Designing a minibinder for a Eubacteriales transcriptional regulator

A phenylalanine sits in a loop at one end of this binding site, an aromatic ring on a surface otherwise rich in arginines and other polar side chains. It belongs to the target, a transcriptional regulatory protein, C-terminal domain protein, from Eubacteriales.

The target sequence, which may be one domain of the protein: MSNAIALQETFVTESKPRTYPLLRRASRKLTEFRFKDLFIDLRAHRVFRQEEEVALTPREYALLETLVRNRNIALTRSQLLTDAWGYDYIGESRTVDVHINRVRRKLGLEQEIQTVFKVGYRLNTRGLL

The starting design, a minibinder of 63 residues: EPELTPEERLLILAFDLFGRVMKRKFDADSPEGIRLFKDFDKSILNPKKIPAAVAYLRRLLAQ

Predicted structure:
């Protein structure tokens, strides 16, 4: 049984962005993530940089996990708010920008968490762009 | 959730001003709009540059 099949079932909503996030959602079963000097235990919600644990608030962790599970896909601020704050969040949308900045700095991901003009944010794990 | 720092409050102001500039002064798809975005994006990565970015955006709105 492949994770791609289970993640394809999350593809069913046509209201989702045309960036084809359905295929990228194959990583929703991911339990660990390793990238550069980072290790993320997605079951335990714990993040390590150079083998030392990094303290993230619940919002910072939720934002990071959303970017990781949708790596290389540009996510809108609305999608980030929904996934990390909840779909009924009523508040300042610029909180996403603040939290992106916090996560970038805590993990040294200023170049990898990219601002995508007129869209939102993307975690780029491919290194050449 | 931690309270916003003075720097983070300034960052929010910078994003608000940037949005106003892009709405009033530029076609966002133009080369000029794209260049302004790239300069803004670089500026906000360095907290020490945020005050200057705010000042510059205010000057653009005043024109």
């Amino acid at each position: 049984m492949s994770n791609a099949i289970a993640l394809q079932e999350t593809f069913v909503t046509e209201s989702k962005p045309r960036t084809y996030p359905l295929l990228r959602r194959a990583s929703r079963k991911l339990t660990e993530f390793r990238f550069k000097d980072l290790f993320i235990d997605l079951r335990a919600h714990r993040v390590f940089r150079q083998e030392e644990e990094v303290a993230l608030t619940p919002r910072e962790y939720a934002l990071l996990e959303t970017l990781v599970r949708n790596r290389n896909i540009a996510l809108t601020r609305s999608q980030l708010l929904t996934d990390a704050w909840g779909y009924d969040y009523i508040g300042e949308s610029r909180t996403v920008d603040v939290h992106i900045n916090r996560v970038r700095r805590k993990l040294g991901l200023e170049q990898e968490i990219q601002t995508v003009f007129k869209v939102g944010y993307r975690l780029n794990t491919r290194g050449l762009l | 959730e931690p309270e916003l720092t003075p720097e983070e409050r300034l960052l929010i102001l910078a994003f608000d001003l940037f949005g106003r500039v892009m709405k009033r002064k530029f076609d966002a798809d133009s080369p000029e709009g794209i260049r302004l975005f790239k300069d803004f994006d670089k500026s906000i990565l360095n907290p020490k540059k945020i005050p200057a970015a705010v000042a510059y955006l205010r000057r653009l709105l005043a024109q």

That ring is the target's Phe117, flanked by Lys118 and, on a strand, Thr115. Much of the remaining site is a target helix carrying Arg94, Val98, Asn101, Arg102 and Arg105. The binder meets these surfaces mainly with its N-terminal loop, its first two helices and the loop between them.

All structures and outcomes here are computed rather than measured, with each effect reflecting how a model rates the predicted interface. Each trial makes substitutions in the current lead, the best design so far, and is compared with it.

1. What does E1Y/P2E do at the tip of the binder's N-terminal loop? It is expected to hurt. In the starting design, Glu1 hydrogen bonds to the target's His99 and the backbone of Arg59, while Pro2 rests against the target's Thr57. The variant cannot be placed reliably, so its contacts are unknown. Tyrosine may suit this polar corner less well than an acid, though losing the proline could also matter.

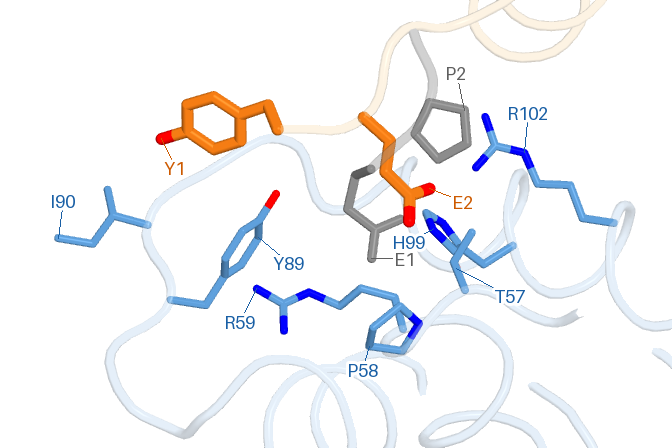
E1Y/P2E laid onto the earlier design's pose, with old side chains in gray, new ones in orange and target residues, including Thr57, Arg59 and His99, in blue. Here and below, any dashes link polar atoms that lie close in one sampled model; only those that persist from model to model count as bonds in the text.

2. How does F15A/K38E fare, with one substitution in helix 1 and one in helix 2? This pair is expected to hurt as well. The binder's Phe15 lies against the target's Arg94 and Asp97, whereas its Lys38 has no lasting contact. No dependable pose emerges for the variant. Lost packing at position 15 is a plausible cause, but the charge reversal is not tested separately.

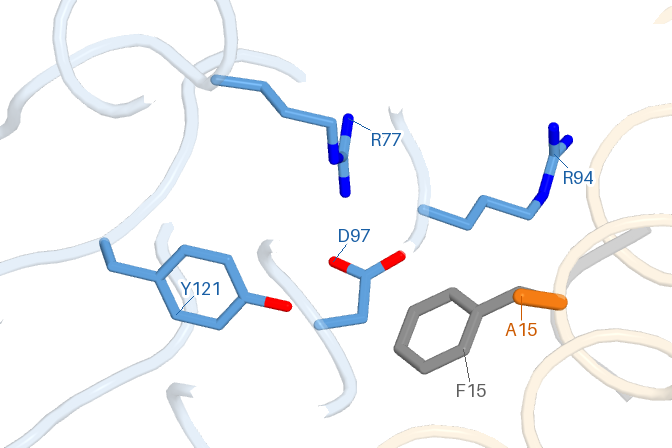
F15A beside the target's Arg77, Arg94, Asp97 and Tyr121.

3. What happens when L11Y/F37A adds a ring to helix 1 and takes one from helix 2? It is expected to hurt badly. The binder's Leu11 sits on the target's Val98 and Asn101, and its Phe37 on Thr115 and Phe117. With the variant's position uncertain, either crowding by tyrosine or a gap left by alanine could be responsible.

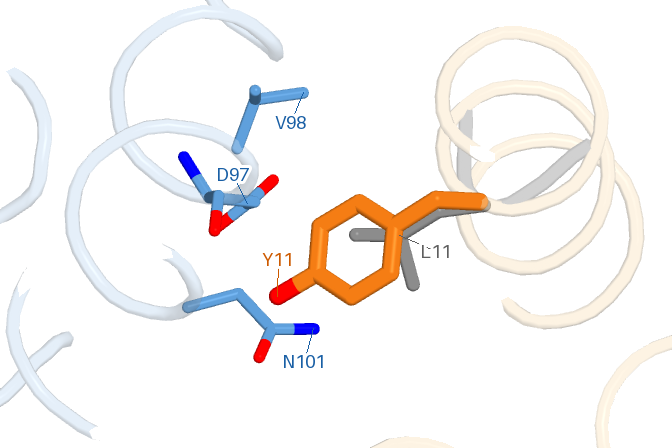
L11Y laid onto the earlier design's pose, near the target's Asp97, Val98 and Asn101.

4. What comes of E3P/I12V, in the N-terminal loop and helix 1? The pair is expected to help, and it becomes the current lead. Binder position 3 only grazes the target's Arg102 before and after. Ile12 lies against the target's Arg94 and Val98, while the shorter valine just brushes Val98. Elsewhere, the binder's Glu1 gains a salt bridge to Arg102 and its Leu11 leaves Val98. Proline may stiffen the loop in a useful shape, but neither substitution can be credited alone.

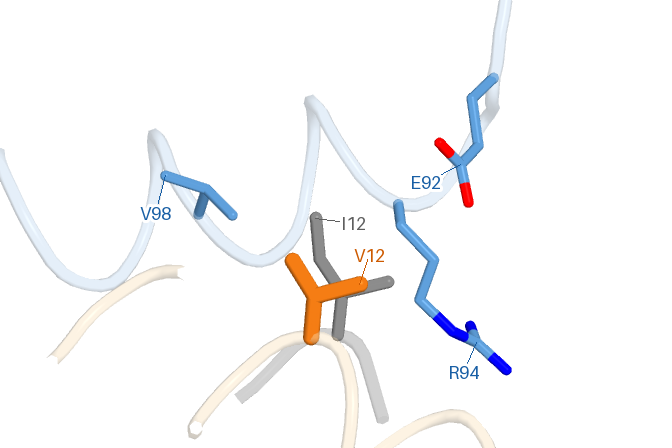
I12V with the target's Glu92, Arg94 and Val98.

5. Where does A28S/L45K take the design? It too is expected to help, and both substitutions carry forward. In the loop after helix 1, Ser28 keeps alanine's contact with the target's Phe117 and adds a hydrogen bond to Lys118. In helix 2, Leu45 rests on the target's Arg104 and Glu110; lysine stays against Arg104 and hydrogen bonds to the backbone of Glu110. The new polar contacts seem to outweigh the cost of bringing positive charges together.

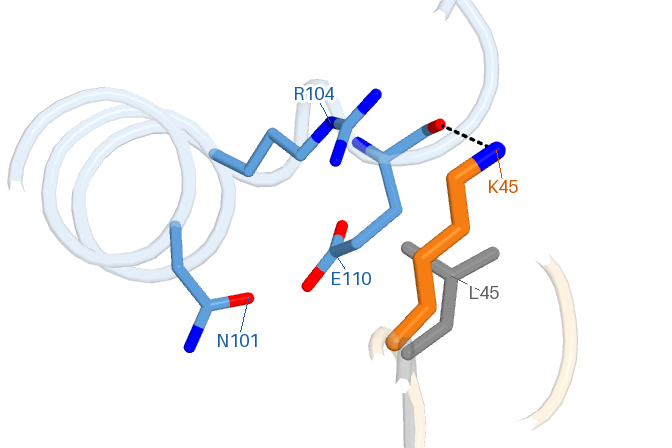
L45K near the target's Asn101, Arg104 and Glu110, with the old binder laid onto the new pose.

6. What is the effect of E32A/K38R in helix 2? It is expected to make little difference, and the current lead stays. Neither binder position holds a steady contact with the target, before or after, which fits the result.

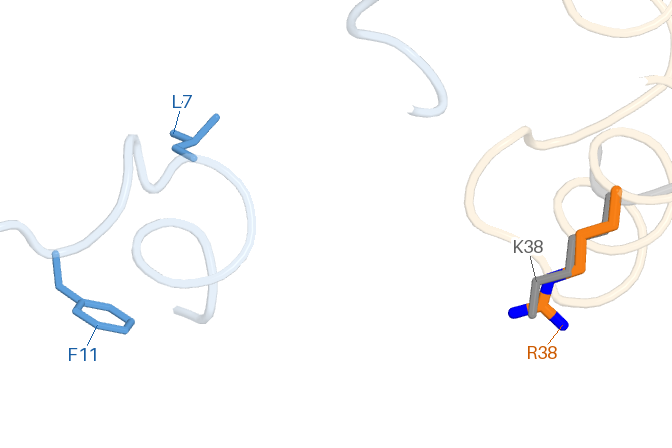
K38R shown with the target's Leu7 and Phe11.

7. What if E8Q/D41N turns two binder acids into amides? This is expected to hurt a great deal. Glu8, in helix 1, lies on the target's Val98 and forms a salt bridge with Arg102. Asp41, in helix 2, hydrogen bonds to the target's Thr115. The variant has no trustworthy pose. Since the amides keep roughly the same shapes, lost negative charge against a basic site is the likely explanation.

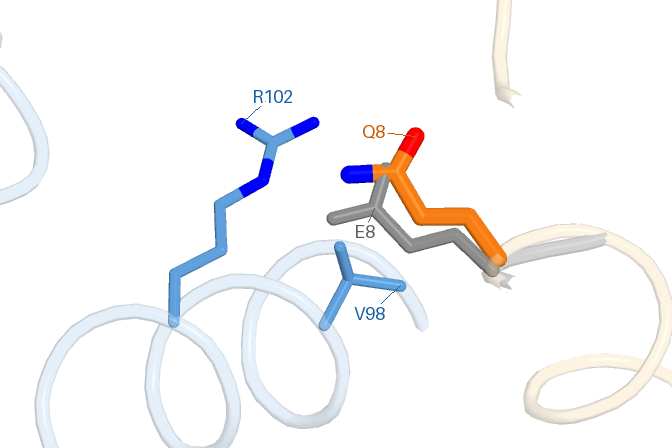
E8Q laid onto the earlier design's pose, beside the target's Val98 and Arg102.

8. How does the binder respond to E1L/L11M? The change is expected to hurt severely. In the current lead, Glu1 touches the target's Arg59, hydrogen bonds to His99 and pairs with Arg102, while Leu11 meets the target's Asn101. The model cannot settle on a placement for the variant. A leucine side chain cannot replace glutamate's polar bonds, although the more flexible methionine may share the blame.

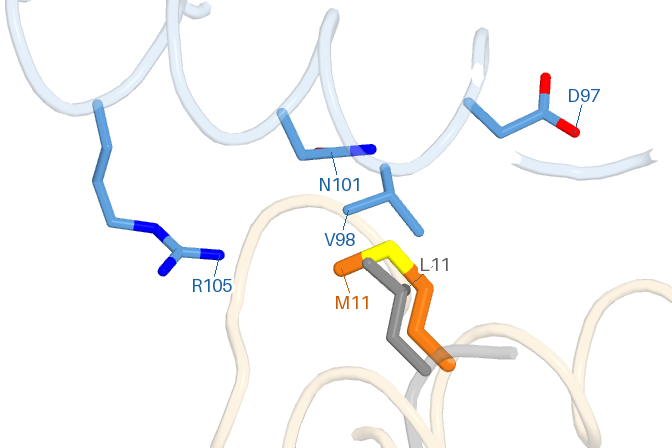
L11M among the target's Asp97, Val98, Asn101 and Arg105.

9. What follows from F15D/D29Q, which adds an acid to helix 1 and removes one from the next loop? It is expected to hurt considerably. The binder's Phe15 covers the target's Arg94 and Asp97, and its Asp29 forms a salt bridge with Lys118. The new contacts cannot be read with confidence. Aspartate at 15 could be repelled by the target's Asp97, and glutamine at 29 has no charge to offer the lysine.

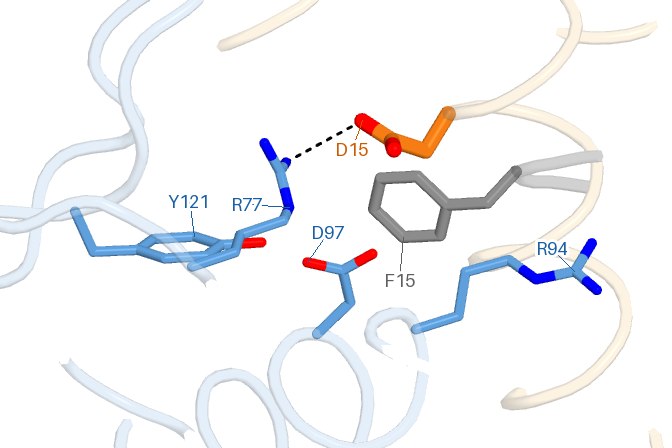
F15D with the target's Arg77, Arg94, Asp97 and Tyr121.

10. What happens when V12I/S28A/K45L restores three starting residues? The reversal is expected to hurt. Val12, which in the current lead rests on the target's Arg94, gives way to an isoleucine that also reaches Val98. However, Ala28 loses the hydrogen bond to the target's Lys118 and only skims Phe117, and Leu45 loses the bond to the target's Glu110 backbone. Those polar contacts appear to be worth more than the extra packing.

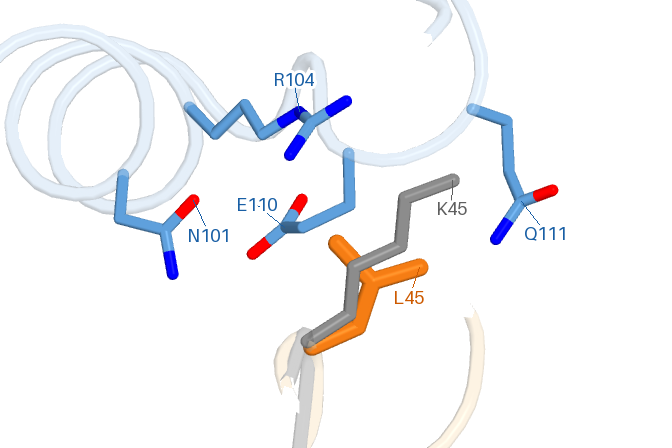
K45L beside the target's Asn101, Arg104, Glu110 and Gln111.

11. How does L4F/E7I/K38R compare? It is expected to help, and all three substitutions join the current lead. In the N-terminal loop, Phe4 keeps leucine's contact with the target's Val98 and extends to Thr95. In helix 1, Ile7 gives up glutamate's salt bridge to the target's Arg105 and finds no regular partner, while Arg38 remains off the interface. The ring's wider coverage is a reasonable, though unisolated, explanation, and that salt bridge looks dispensable here.

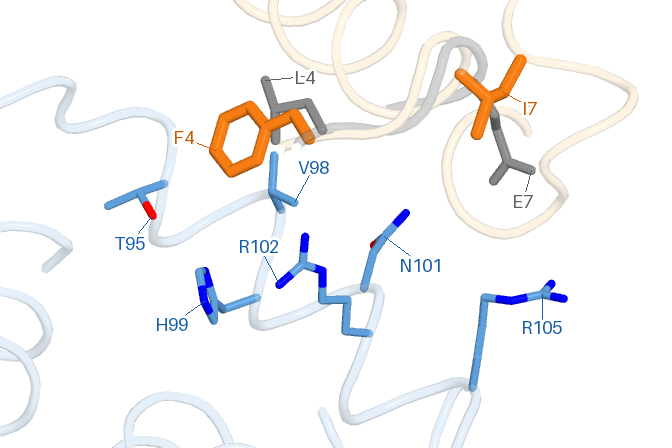
L4F/E7I along the target's Thr95, Val98, Arg102 and Arg105.

12. What does V12A/D29N/D41N bring? It is expected to hurt sharply. Ala12 only brushes the target's Arg94 and Val98, where valine sat against Arg94. Asn29 offers the target's Lys118 a hydrogen bond in place of a salt bridge, and Asn41 still hydrogen bonds to Thr115 and also lies against it. The binder's Phe18 and Lys45 lose their packing on Phe117 and Arg104, respectively. Hydrogen bonds alone may not replace the acids' charge, though the smaller residue at 12 could contribute.

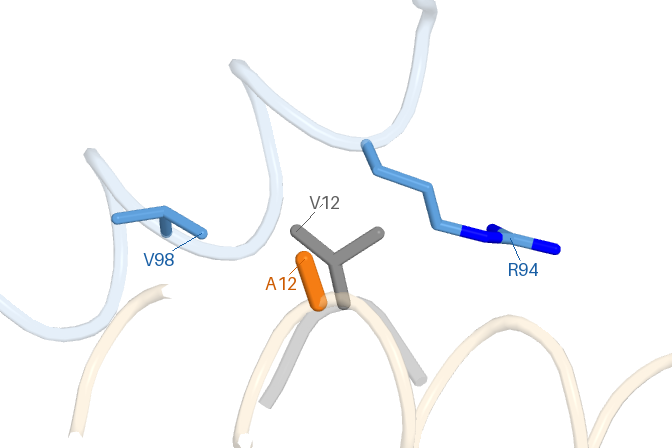
V12A next to the target's Arg94 and Val98.

13. What about E1A/F4L, both in the N-terminal loop? This pair is expected to hurt greatly. Ala1 keeps none of glutamate's contacts with the target's Arg59, His99 and Arg102. Leu4 still touches the target's Val98 but no longer reaches Thr95. The loop thus loses polar bonds and packing together, which suggests that it is an important part of the interface.

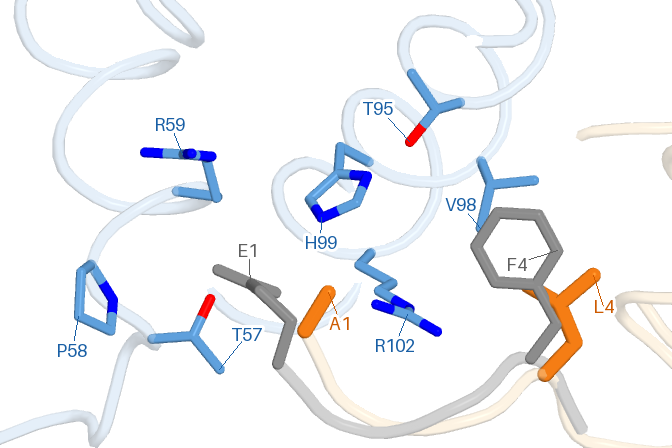
E1A/F4L with the target's Arg59, Thr95, Val98, His99 and Arg102.

14. How does F4I/D41A turn out? It is expected to hurt by a wide margin. The current lead has Phe4 across the target's Thr95 and Val98, and Asp41 bonded to the target's Thr115. The variant's pose is unresolved. Branched isoleucine may cover less surface than the ring, and alanine has neither the charge nor the side-chain hydrogen bonding of aspartate.

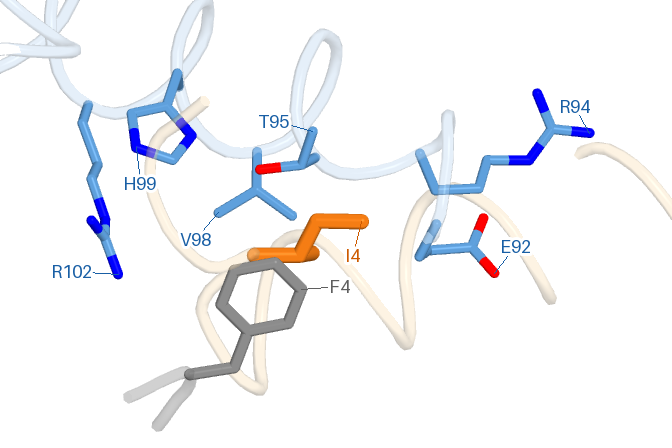
F4I laid onto the earlier design's pose, near the target's Arg94, Thr95, Val98 and His99.

15. What results from E8K/M22I/F37K, spread over helices 1 and 2? The combination is expected to hurt heavily. Beforehand, the binder's Glu8 pairs with the target's Arg102, and its Met22 and Phe37 both press on Phe117. No convincing arrangement is found afterward. Lysine at 8 would face a like charge, and lysine at 37 would put a charge into a nonpolar cluster. The role of isoleucine at 22 cannot be separated out.

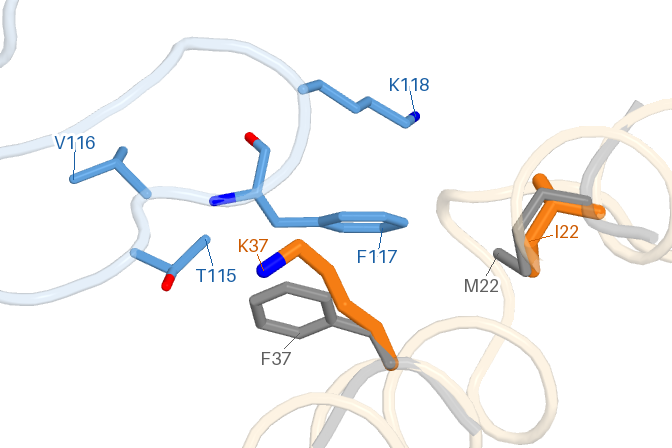
M22I/F37K laid onto the earlier design's pose, around the target's Thr115, Phe117 and Lys118.

16. What does E1D/F18W do, exchanging acid for acid and ring for ring? It is expected to hurt. Asp1 keeps contact with the target's Arg59 and His99, but its salt bridge goes to Arg59 instead of Arg102. In helix 1, Trp18 lies on the target's Phe117 as phenylalanine did. Shorter reach at 1 or extra bulk at 18 may be the cost; the contacts do not decide it.

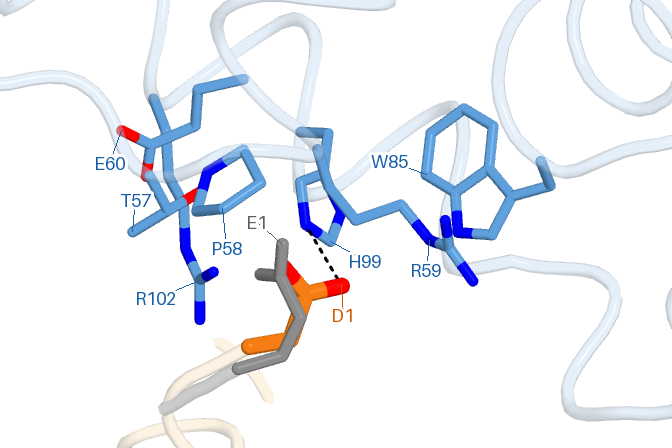
E1D among the target's Thr57, Arg59, His99 and Arg102.

17. How does F15L/G19D fare, on neighboring turns of helix 1? It is expected to help, and becomes the current lead. Leu15 keeps phenylalanine's packing on the target's Arg94 and Asp97, and its backbone recovers a hydrogen bond to Arg94 seen in the starting design. Gly19 has no stable contact, whereas Asp19 forms a salt bridge with that same arginine. An acid beside a retained nonpolar contact plausibly suits arginine's charged tip and long stem, though neither substitution is tested alone.

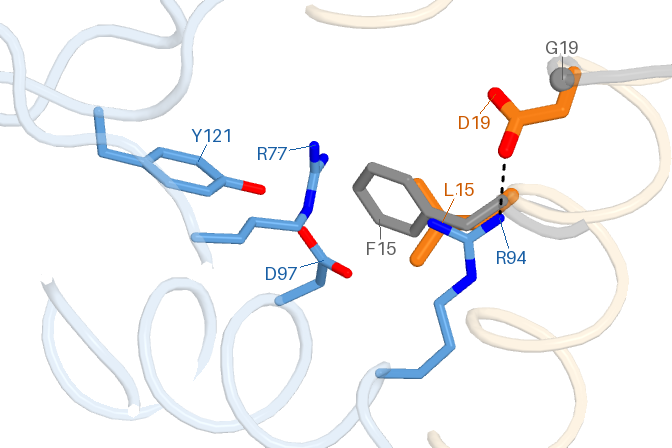
F15L/G19D beside the target's Arg77, Arg94, Asp97 and Tyr121.

18. What is the effect of L15Q/F37M? It is expected to hurt, so the current lead stands. Gln15 still lies against the target's Arg94 and Asp97 but lacks the backbone hydrogen bond. Met37 keeps contact with the target's Phe117 and loses Thr115. A polar side chain at 15 and a narrower one at 37 may each fit less well.

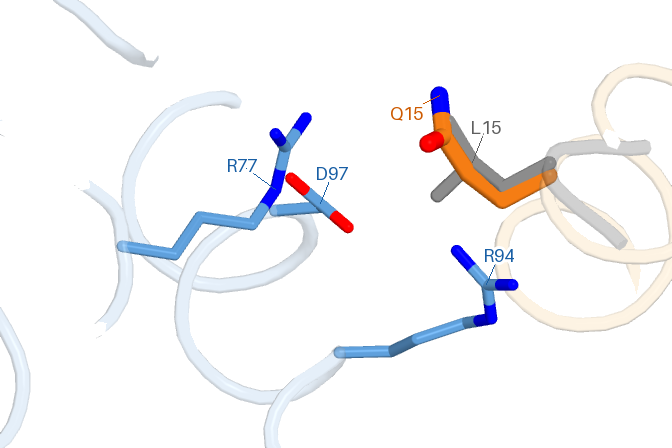
L15Q with the target's Arg77, Arg94 and Asp97.

The best design overall comes from trial 17 and carries E3P/L4F/E7I/I12V/F15L/G19D/A28S/K38R/L45K. Its interface is modelled with confidence and is predicted to be far better than that of the starting design.

Its sequence: EPPFTPIERLLVLALDLFDRVMKRKFDSDSPEGIRLFRDFDKSIKNPKKIPAAVAYLRRLLAQ

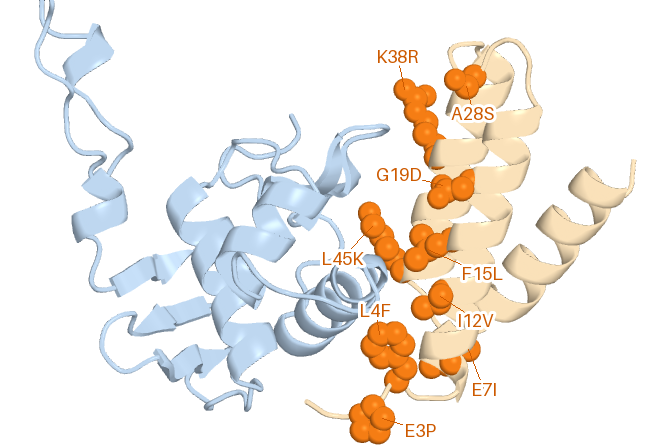
The whole final complex, with the target in pale blue, the binder in pale orange and side chains that differ from the start as orange spheres.

What does this target want from a binder? The predictions favor acids facing its basic and polar residues. The binder's Glu1 meets Arg59 and His99, its Glu8 pairs with Arg102, its Asp16 and Asp19 with Arg94, and its Asp29 with Lys118, while its Asp41 hydrogen bonds to Thr115. Serine at 28 and lysine at 45 are favored together, adding hydrogen bonds to the target's Lys118 and Glu110.

They also favor nonpolar packing in two places. Along the target helix from Arg94 to Asn101, the binder uses Phe4, Leu11, Val12 and Leu15. Around the target's Phe117, it uses Phe18, Met22 and Phe37. Binder positions 7, 32 and 38 look more tolerant.

Because substitutions come in groups, the cautions are inferences too. The predictions argue against neutralizing or reversing the binder's acids at 1, 8, 29 and 41, replacing its rings at 4 and 37 with nonaromatic side chains, or making position 15 tiny or polar. Added negative charge is favored where it can reach a target arginine while leaving the nonpolar packing in place.